# Mutating a minibinder against N-acetylglutamate synthase

Target, N-acetylglutamate synthase from Bacteroidota (possibly one domain): MKINYHKKKFKAVDNSATGEVDQNTLFHYSQEGDVLWAVYQGSKIRLGTITGVVKEDGTLEFSYQHVNEHGEIKSGKCVSQPEILEDGRIKLHEQWQWDNDGSRGESILEEVKLSDN

Starting binder, 92 residues: MSERQRRRREQAEILEQMAFTAYLPFKDYDGVEEIYEQAMEAKRKKDLKLREKVLKKADEMLGEDLNIFKAAVKEFLKAVGEEAEEEEEEEQ

In silico complex, binder last:
């Protein structure tokens, strides 16, 4: 089944201790064809961006970069696998790796539906 | 070019790319394209007066639903200002 991420929003619900994204970080996904891009912000993240691709099974492969709370620019790579929840929302199981030292981590994001704002 | 200048230039280039990425989802919102274009012009022309005007315009015109684009413009223009300060210091 083909998943379309365009105009979907996500929040982190879990992350490895060495990650900088947390439950107050909001992700705004965009998609055109198989090209994915996104922006994220909140808590420790002053500004973040994602560029990548959407595979036919809905798997995301992307690069990310962000300015953290200390003003440092951090970057890495991520593979994100979708799970469709019973209510139709998307849950993303992510394996990421920092570019600078190769250290790895995992995160879980869930789609949020904002009714008004 | 000094190592410090090279670092500042690289950071500004990264933030320029991030600002473009943040602009795309919001480009059809009122004021967004103008603010983005003026921010890029401020860097291209090294126009610090325009930089200050764009920062003020972003705060005044962009609503809460555009906070992420606003943050991208602010981080980018902060880097533009830091690059200009570095150049001024080396001229002395």
């Amino acid at each position: 089944m083909k998943i379309n991420y365009h105009k979907k929003k996500f929040k982190a619900v879990d992350n490895s201790a060495t990650g900088e994204v947390d439950q107050n970080t909001l992700f705004h996904y965009s998609q055109e064809g198989d090209v994915l891009w996104a922006v994220y912000q909140g808590s420790k993240i002053r500004l973040g961006t994602i560029t990548g691709v959407v595979k036919e099974d809905g798997t995301l492969e992307f690069s990310y970069q962000h300015v953290n709370e200390h003003g440092e620019i951090k970057s890495g790579k991520c593979v994100s696998q979708p799970e469709i929840l019973e209510d139709g929302r998307i849950k993303l199981h992510e394996q990421w790796q920092w570019d600078n030292d190769g250290s790895r981590g995992e995160s879980i994001l869930e789609e949020v539906k904002l009714s008004d704002n | 070019m000094s190592e410090r200048q090279r670092r500042r230039r690289e950071q500004a280039e990264i933030l320029e790319q991030m600002a473009f990425t943040a602009y795309l989802p919001f480009k059809d919102y009122d004021g967004v394209e103008e603010i983005y274009e003026q921010a890029m012009e401020a860097k291209r022309k090294k126009d610090l007066k325009l930089r200050e005007k764009v920062l003020k315009k972003a705060d005044e015109m962009l609503g809460e639903d555009l906070n992420i684009f606003k943050a991208a413009v602010k981080e980018f223009l902060k880097a533009v200002g830091e690059e200009a300060e570095e150049e001024e210091e080396e001229e002395q």

The site lies on the target's strands and includes W37, V39, R46, L47, T49 and I73. The binder faces it with helices 1 and 4. All structures and binding effects here are computed, and none is measured. Each mutant changes the binder and is compared with the reference, the best design so far.

## A22->M

Problem: A22, in helix 1, grazes target V39. Which direction does predicted binding move with A22->M?

Solution: Sharply downward. No reliable bound arrangement emerges, perhaps because methionine needs more room than this spot offers. The reference stays.

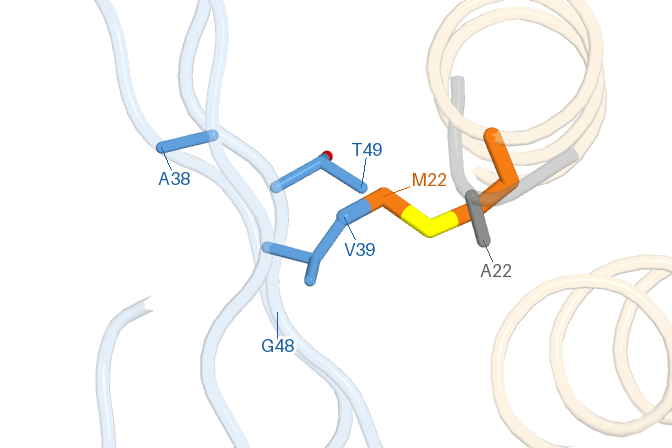
A22->M near target V39 and T49, with the old side chain gray, the new one orange and target residues blue. In every panel, a dashed line is a polar contact in that particular model; the text counts only contacts that most of the models share.

## T21->Y

Problem: T21, in helix 1, rests against target W37 and T49. Is T21->Y predicted to be a poorer binder than the reference?

Solution: Yes, poorer, so it is dropped. The model cannot place this mutant confidently; a bulky ring may not fit where threonine does.

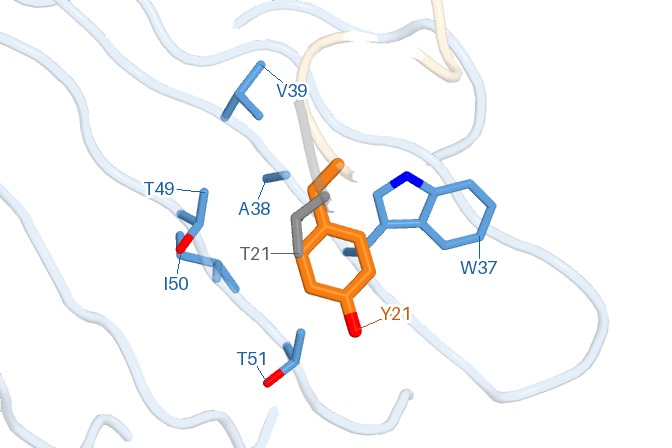
T21->Y near target W37, T49 and T51.

## P25->E

Problem: P25, in helix 1, only brushes target S30 and W37. Assume P25->E is introduced. Is binding predicted to drop?

Solution: No, it is predicted to rise greatly, and this becomes the reference. E25 hydrogen-bonds to target S30 and W37 and contacts H28 and V39. Binder F26 gains target V39 and binder I68 gains target H28, while binder I14 loses target I73. Longer reach may help, as may removing a proline, which tends to distort helices.

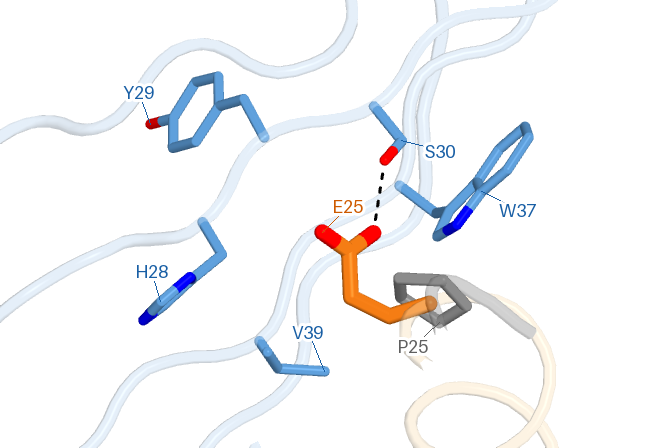
P25->E near target H28, S30, W37 and V39.

## A19->L/K46->N

Problem: Neither A19, in helix 1, nor the binder's loop residue K46 steadily touches the target. Is A19->L/K46->N expected to enhance or reduce affinity?

Solution: It is expected to enhance it, and both mutations are kept. Neither new residue makes steady contact. Binder I14 regains target I73 and binder E25 loses target H28, but this hardly explains the gain, and neither mutation can be credited alone.

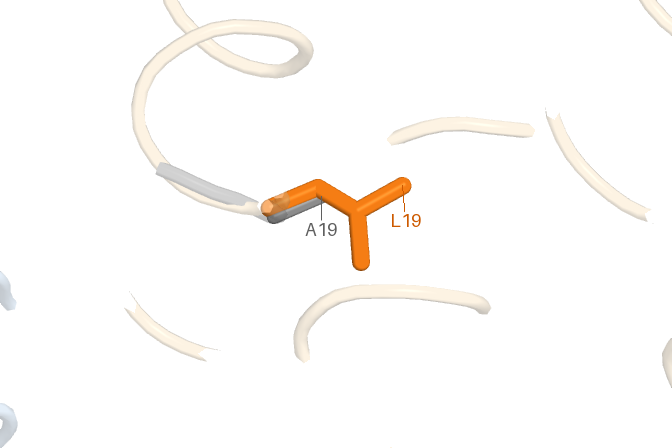
A19->L, with no target residue close enough to draw.

## F26->Y

Problem: F26, in helix 1, lies against target V39. Does F26->Y affect predicted binding?

Solution: It seems to: binding improves in the model, making this the reference. Y26 still meets V39, while binder I68 gains target Y40 and binder E75 gains target V67. The added hydroxyl may subtly change how the helices sit.

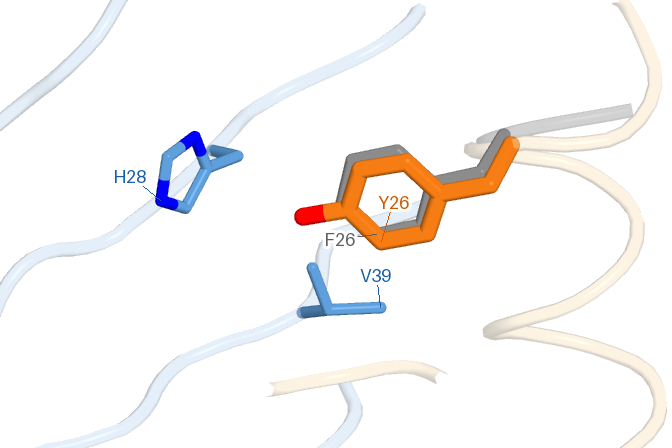
F26->Y near target H28 and V39.

## L15->Y

Problem: L15, in helix 1, leans on target I73. Which way does L15->Y move predicted binding?

Solution: Far downward, so leucine stays. Y15 reaches both target V67 and I73, but binder L24 loses target W37 and binder E75 loses V67. The larger ring may nudge the binder out of position.

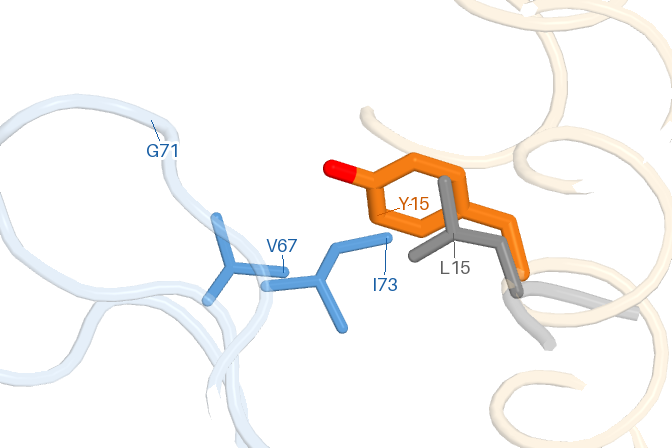
L15->Y near target V67, G71 and I73.

## K78->R

Problem: K78, in helix 4, sits near the like charge of target R46. Is K78->R predicted to bind more poorly?

Solution: No, about equally, and the reference stays. R78 has no steady target contact, which suggests that this close approach of charges costs little.

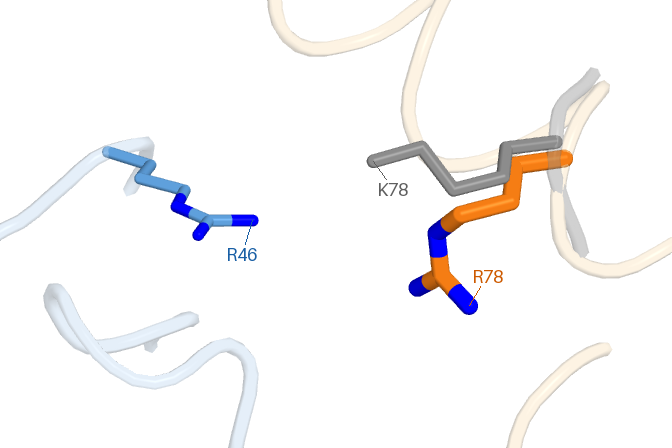
K78->R near target R46.

## E75->D

Problem: E75, in helix 4, forms a salt bridge with target R46 and touches V67. With E75->D, is binding predicted to drop?

Solution: Yes, it is predicted to drop, so glutamate stays. D75 keeps the salt bridge but misses V67, and binder I68 loses target Y40. Glutamate's extra carbon probably lets it serve both R46 and V67.

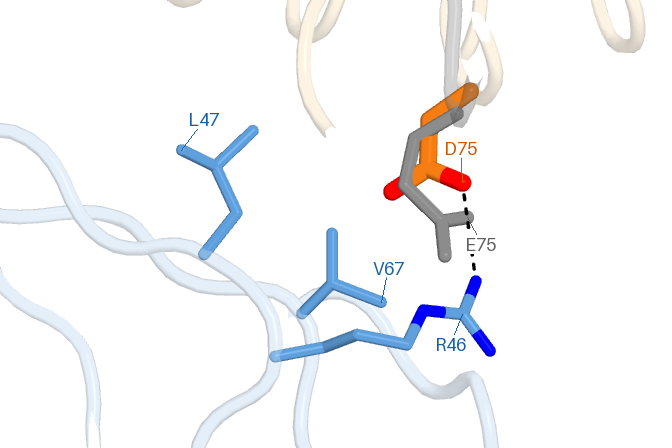
E75->D near target R46, L47 and V67.

## I68->S

Problem: I68, in helix 4, covers target V39, Y40 and Q41. Is I68->S expected to enhance or reduce affinity?

Solution: It is expected to reduce it, and is discarded. S68 keeps V39 and hydrogen-bonds to Q41, but loses Y40. The bond apparently cannot replace isoleucine's nonpolar bulk.

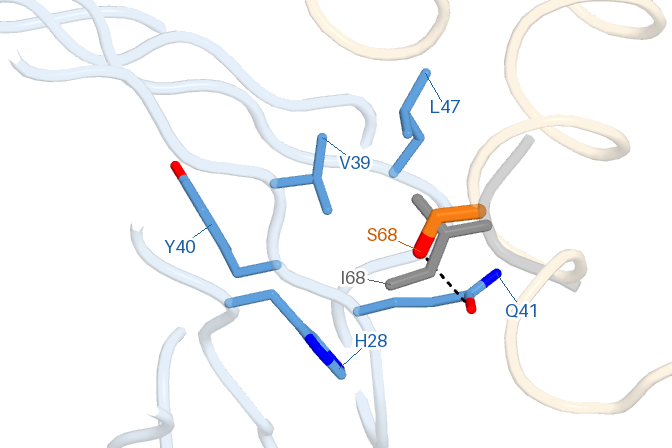
I68->S near target V39, Y40 and Q41.

## M18->I/K78->H

Problem: M18, in helix 1, spans target L47, G48, T49, Q65 and H66, while binder K78 neighbors target R46. Does M18->I/K78->H affect predicted binding?

Solution: It seems to: modelled binding weakens greatly, and neither mutation is kept. I18 misses G48 and H66, and H78 makes no steady contact. Helix 4 also loses contacts with target Y40, L47 and V67. Branched isoleucine may fit worse than flexible methionine, though the pairing prevents assigning blame.

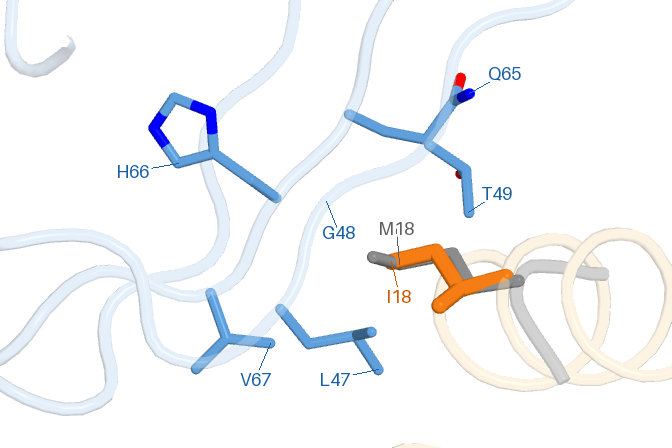
M18->I near target L47, G48, T49, Q65 and H66.

## N67->E/E75->R

Problem: In helix 4, N67 skims target Q41, and E75 engages target R46 and V67. Where does N67->E/E75->R take predicted binding?

Solution: Downward, so the reference holds. E67 still only skims Q41. R75 loses the salt bridge and merely brushes target V67, G71 and I73. Charge reversal beside R46 is a plausible cause, but is not tested alone.

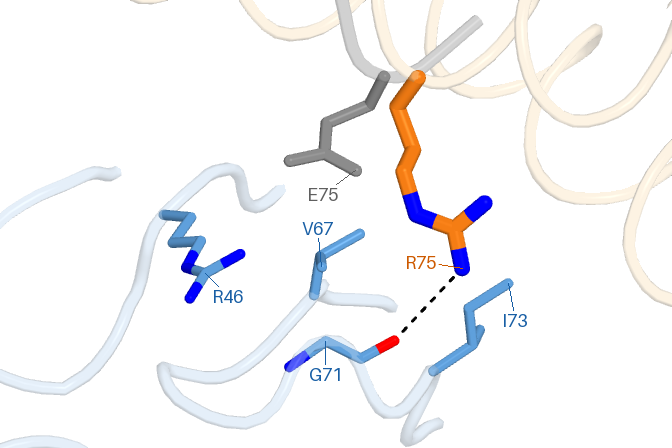
E75->R near target R46, V67, G71 and I73.

## Q11->N/E25->K

Problem: In helix 1, Q11 contacts target I73, while E25 hydrogen-bonds to target S30 and touches V39. Is Q11->N/E25->K predicted to be a poorer binder?

Solution: No, roughly an equivalent one, and the reference stays. N11 retains I73, while K25 only grazes target H28, Y29, S30 and W37. Unless the mutations offset each other, the hydrogen bond is dispensable, and the earlier gain at position 25 may owe more to removing proline.

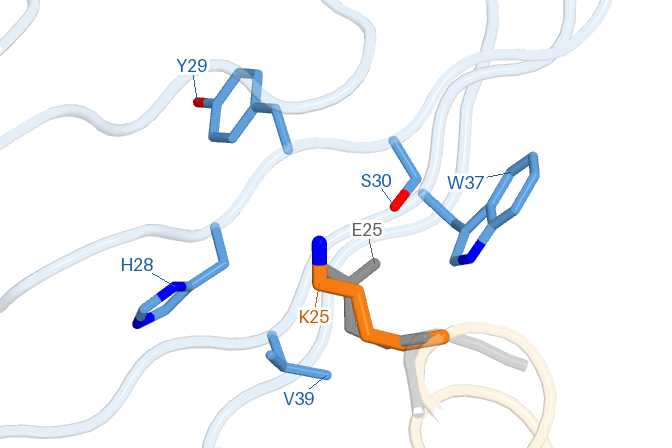
E25->K near target H28, Y29, S30 and W37.

## L24->K

Problem: L24, in helix 1, rests on target W37. Assume L24->K is introduced. Is binding predicted to drop?

Solution: No, it is predicted to stay about level, and leucine remains. K24 also contacts W37, probably because lysine's hydrocarbon stem can lie along the ring.

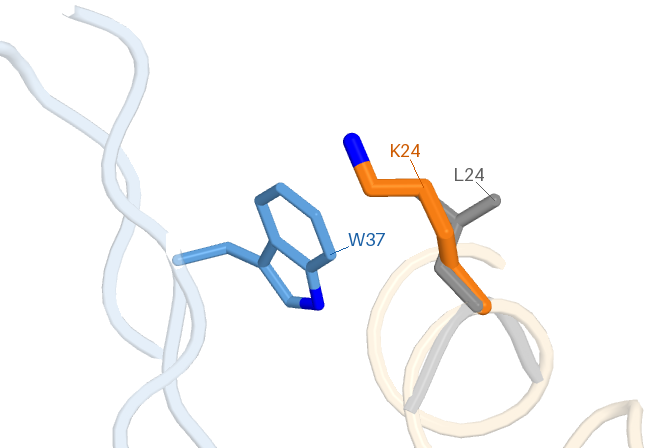
L24->K near target W37.

## M18->L/Y26->L

Problem: In helix 1, M18 spans target L47 to T49, Q65 and H66, and Y26 meets target V39. Is M18->L/Y26->L expected to enhance or reduce affinity?

Solution: It is expected to reduce it greatly, and both are discarded. The modelled complex is too uncertain to read contacts from. Losing methionine's reach, the aromatic ring or both could be responsible.

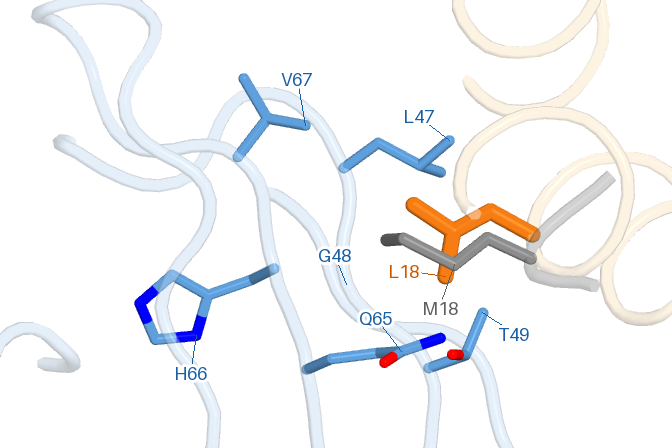
M18->L near target L47, G48, T49, Q65 and H66.

## N67->Y

Problem: N67, in helix 4, lightly touches target Q41. Does N67->Y affect predicted binding?

Solution: It doesn't appear to, and the reference stands. Y67 settles against Q41, but binder I68 loses target Y40, so the changes may cancel.

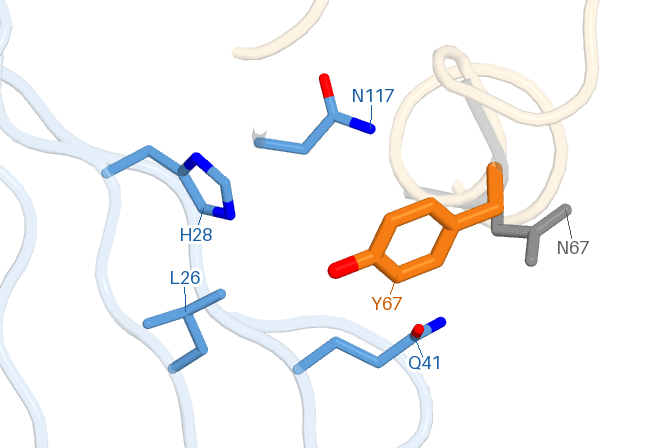
N67->Y near target L26, H28, Q41 and N117.

## I14->L

Problem: I14, in helix 1, contacts target I73. Which direction does predicted binding move with I14->L?

Solution: Nowhere much, so isoleucine stays. L14 only brushes target Q65 and I73, suggesting that a close fit here matters little.

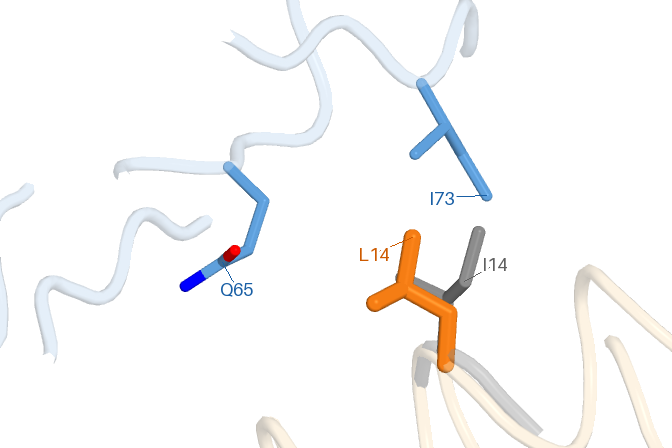
I14->L near target Q65 and I73.

## What this target wants

The best design carries A19->L/P25->E/F26->Y/K46->N and is predicted to bind far better than the start, with a confidently modelled interface.

Final binder: MSERQRRRREQAEILEQMLFTAYLEYKDYDGVEEIYEQAMEAKRKNDLKLREKVLKKADEMLGEDLNIFKAAVKEFLKAVGEEAEEEEEEEQ

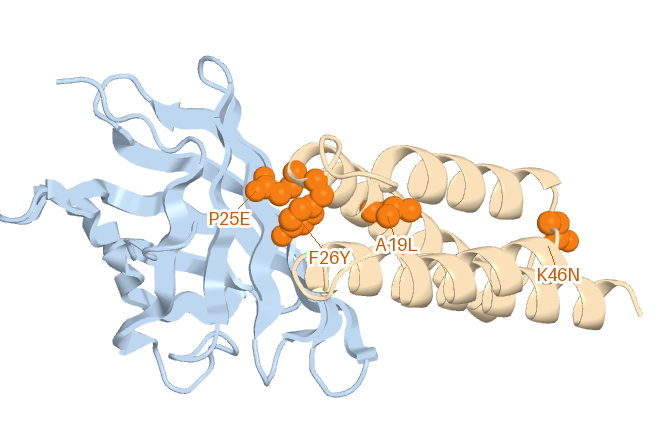
The final complex, with the target pale blue, the binder pale orange and the changed side chains as orange spheres.

On helix 1, the predictions favor methionine at 18 across target L47 to T49, Q65 and H66, although its replacements are tested only in pairs. They favor small residues at 21 and 22, leucine at 15 against target I73, and tyrosine at 26 against target V39. Position 25 does best with glutamate in place of proline, though lysine appears tolerable alongside Q11->N. Binder L19 and N46 help as a pair, for unclear reasons.

On helix 4, they favor nonpolar bulk at 68 over target V39 to Q41, and glutamate at 75 to reach target R46 and V67. Binder positions 14, 24, 67 and 78 tolerate the single mutations tried.

The predictions argue against large side chains at binder positions 21 and 22, tyrosine at 15, serine at 68, and a shorter or, probably, positively charged residue at 75.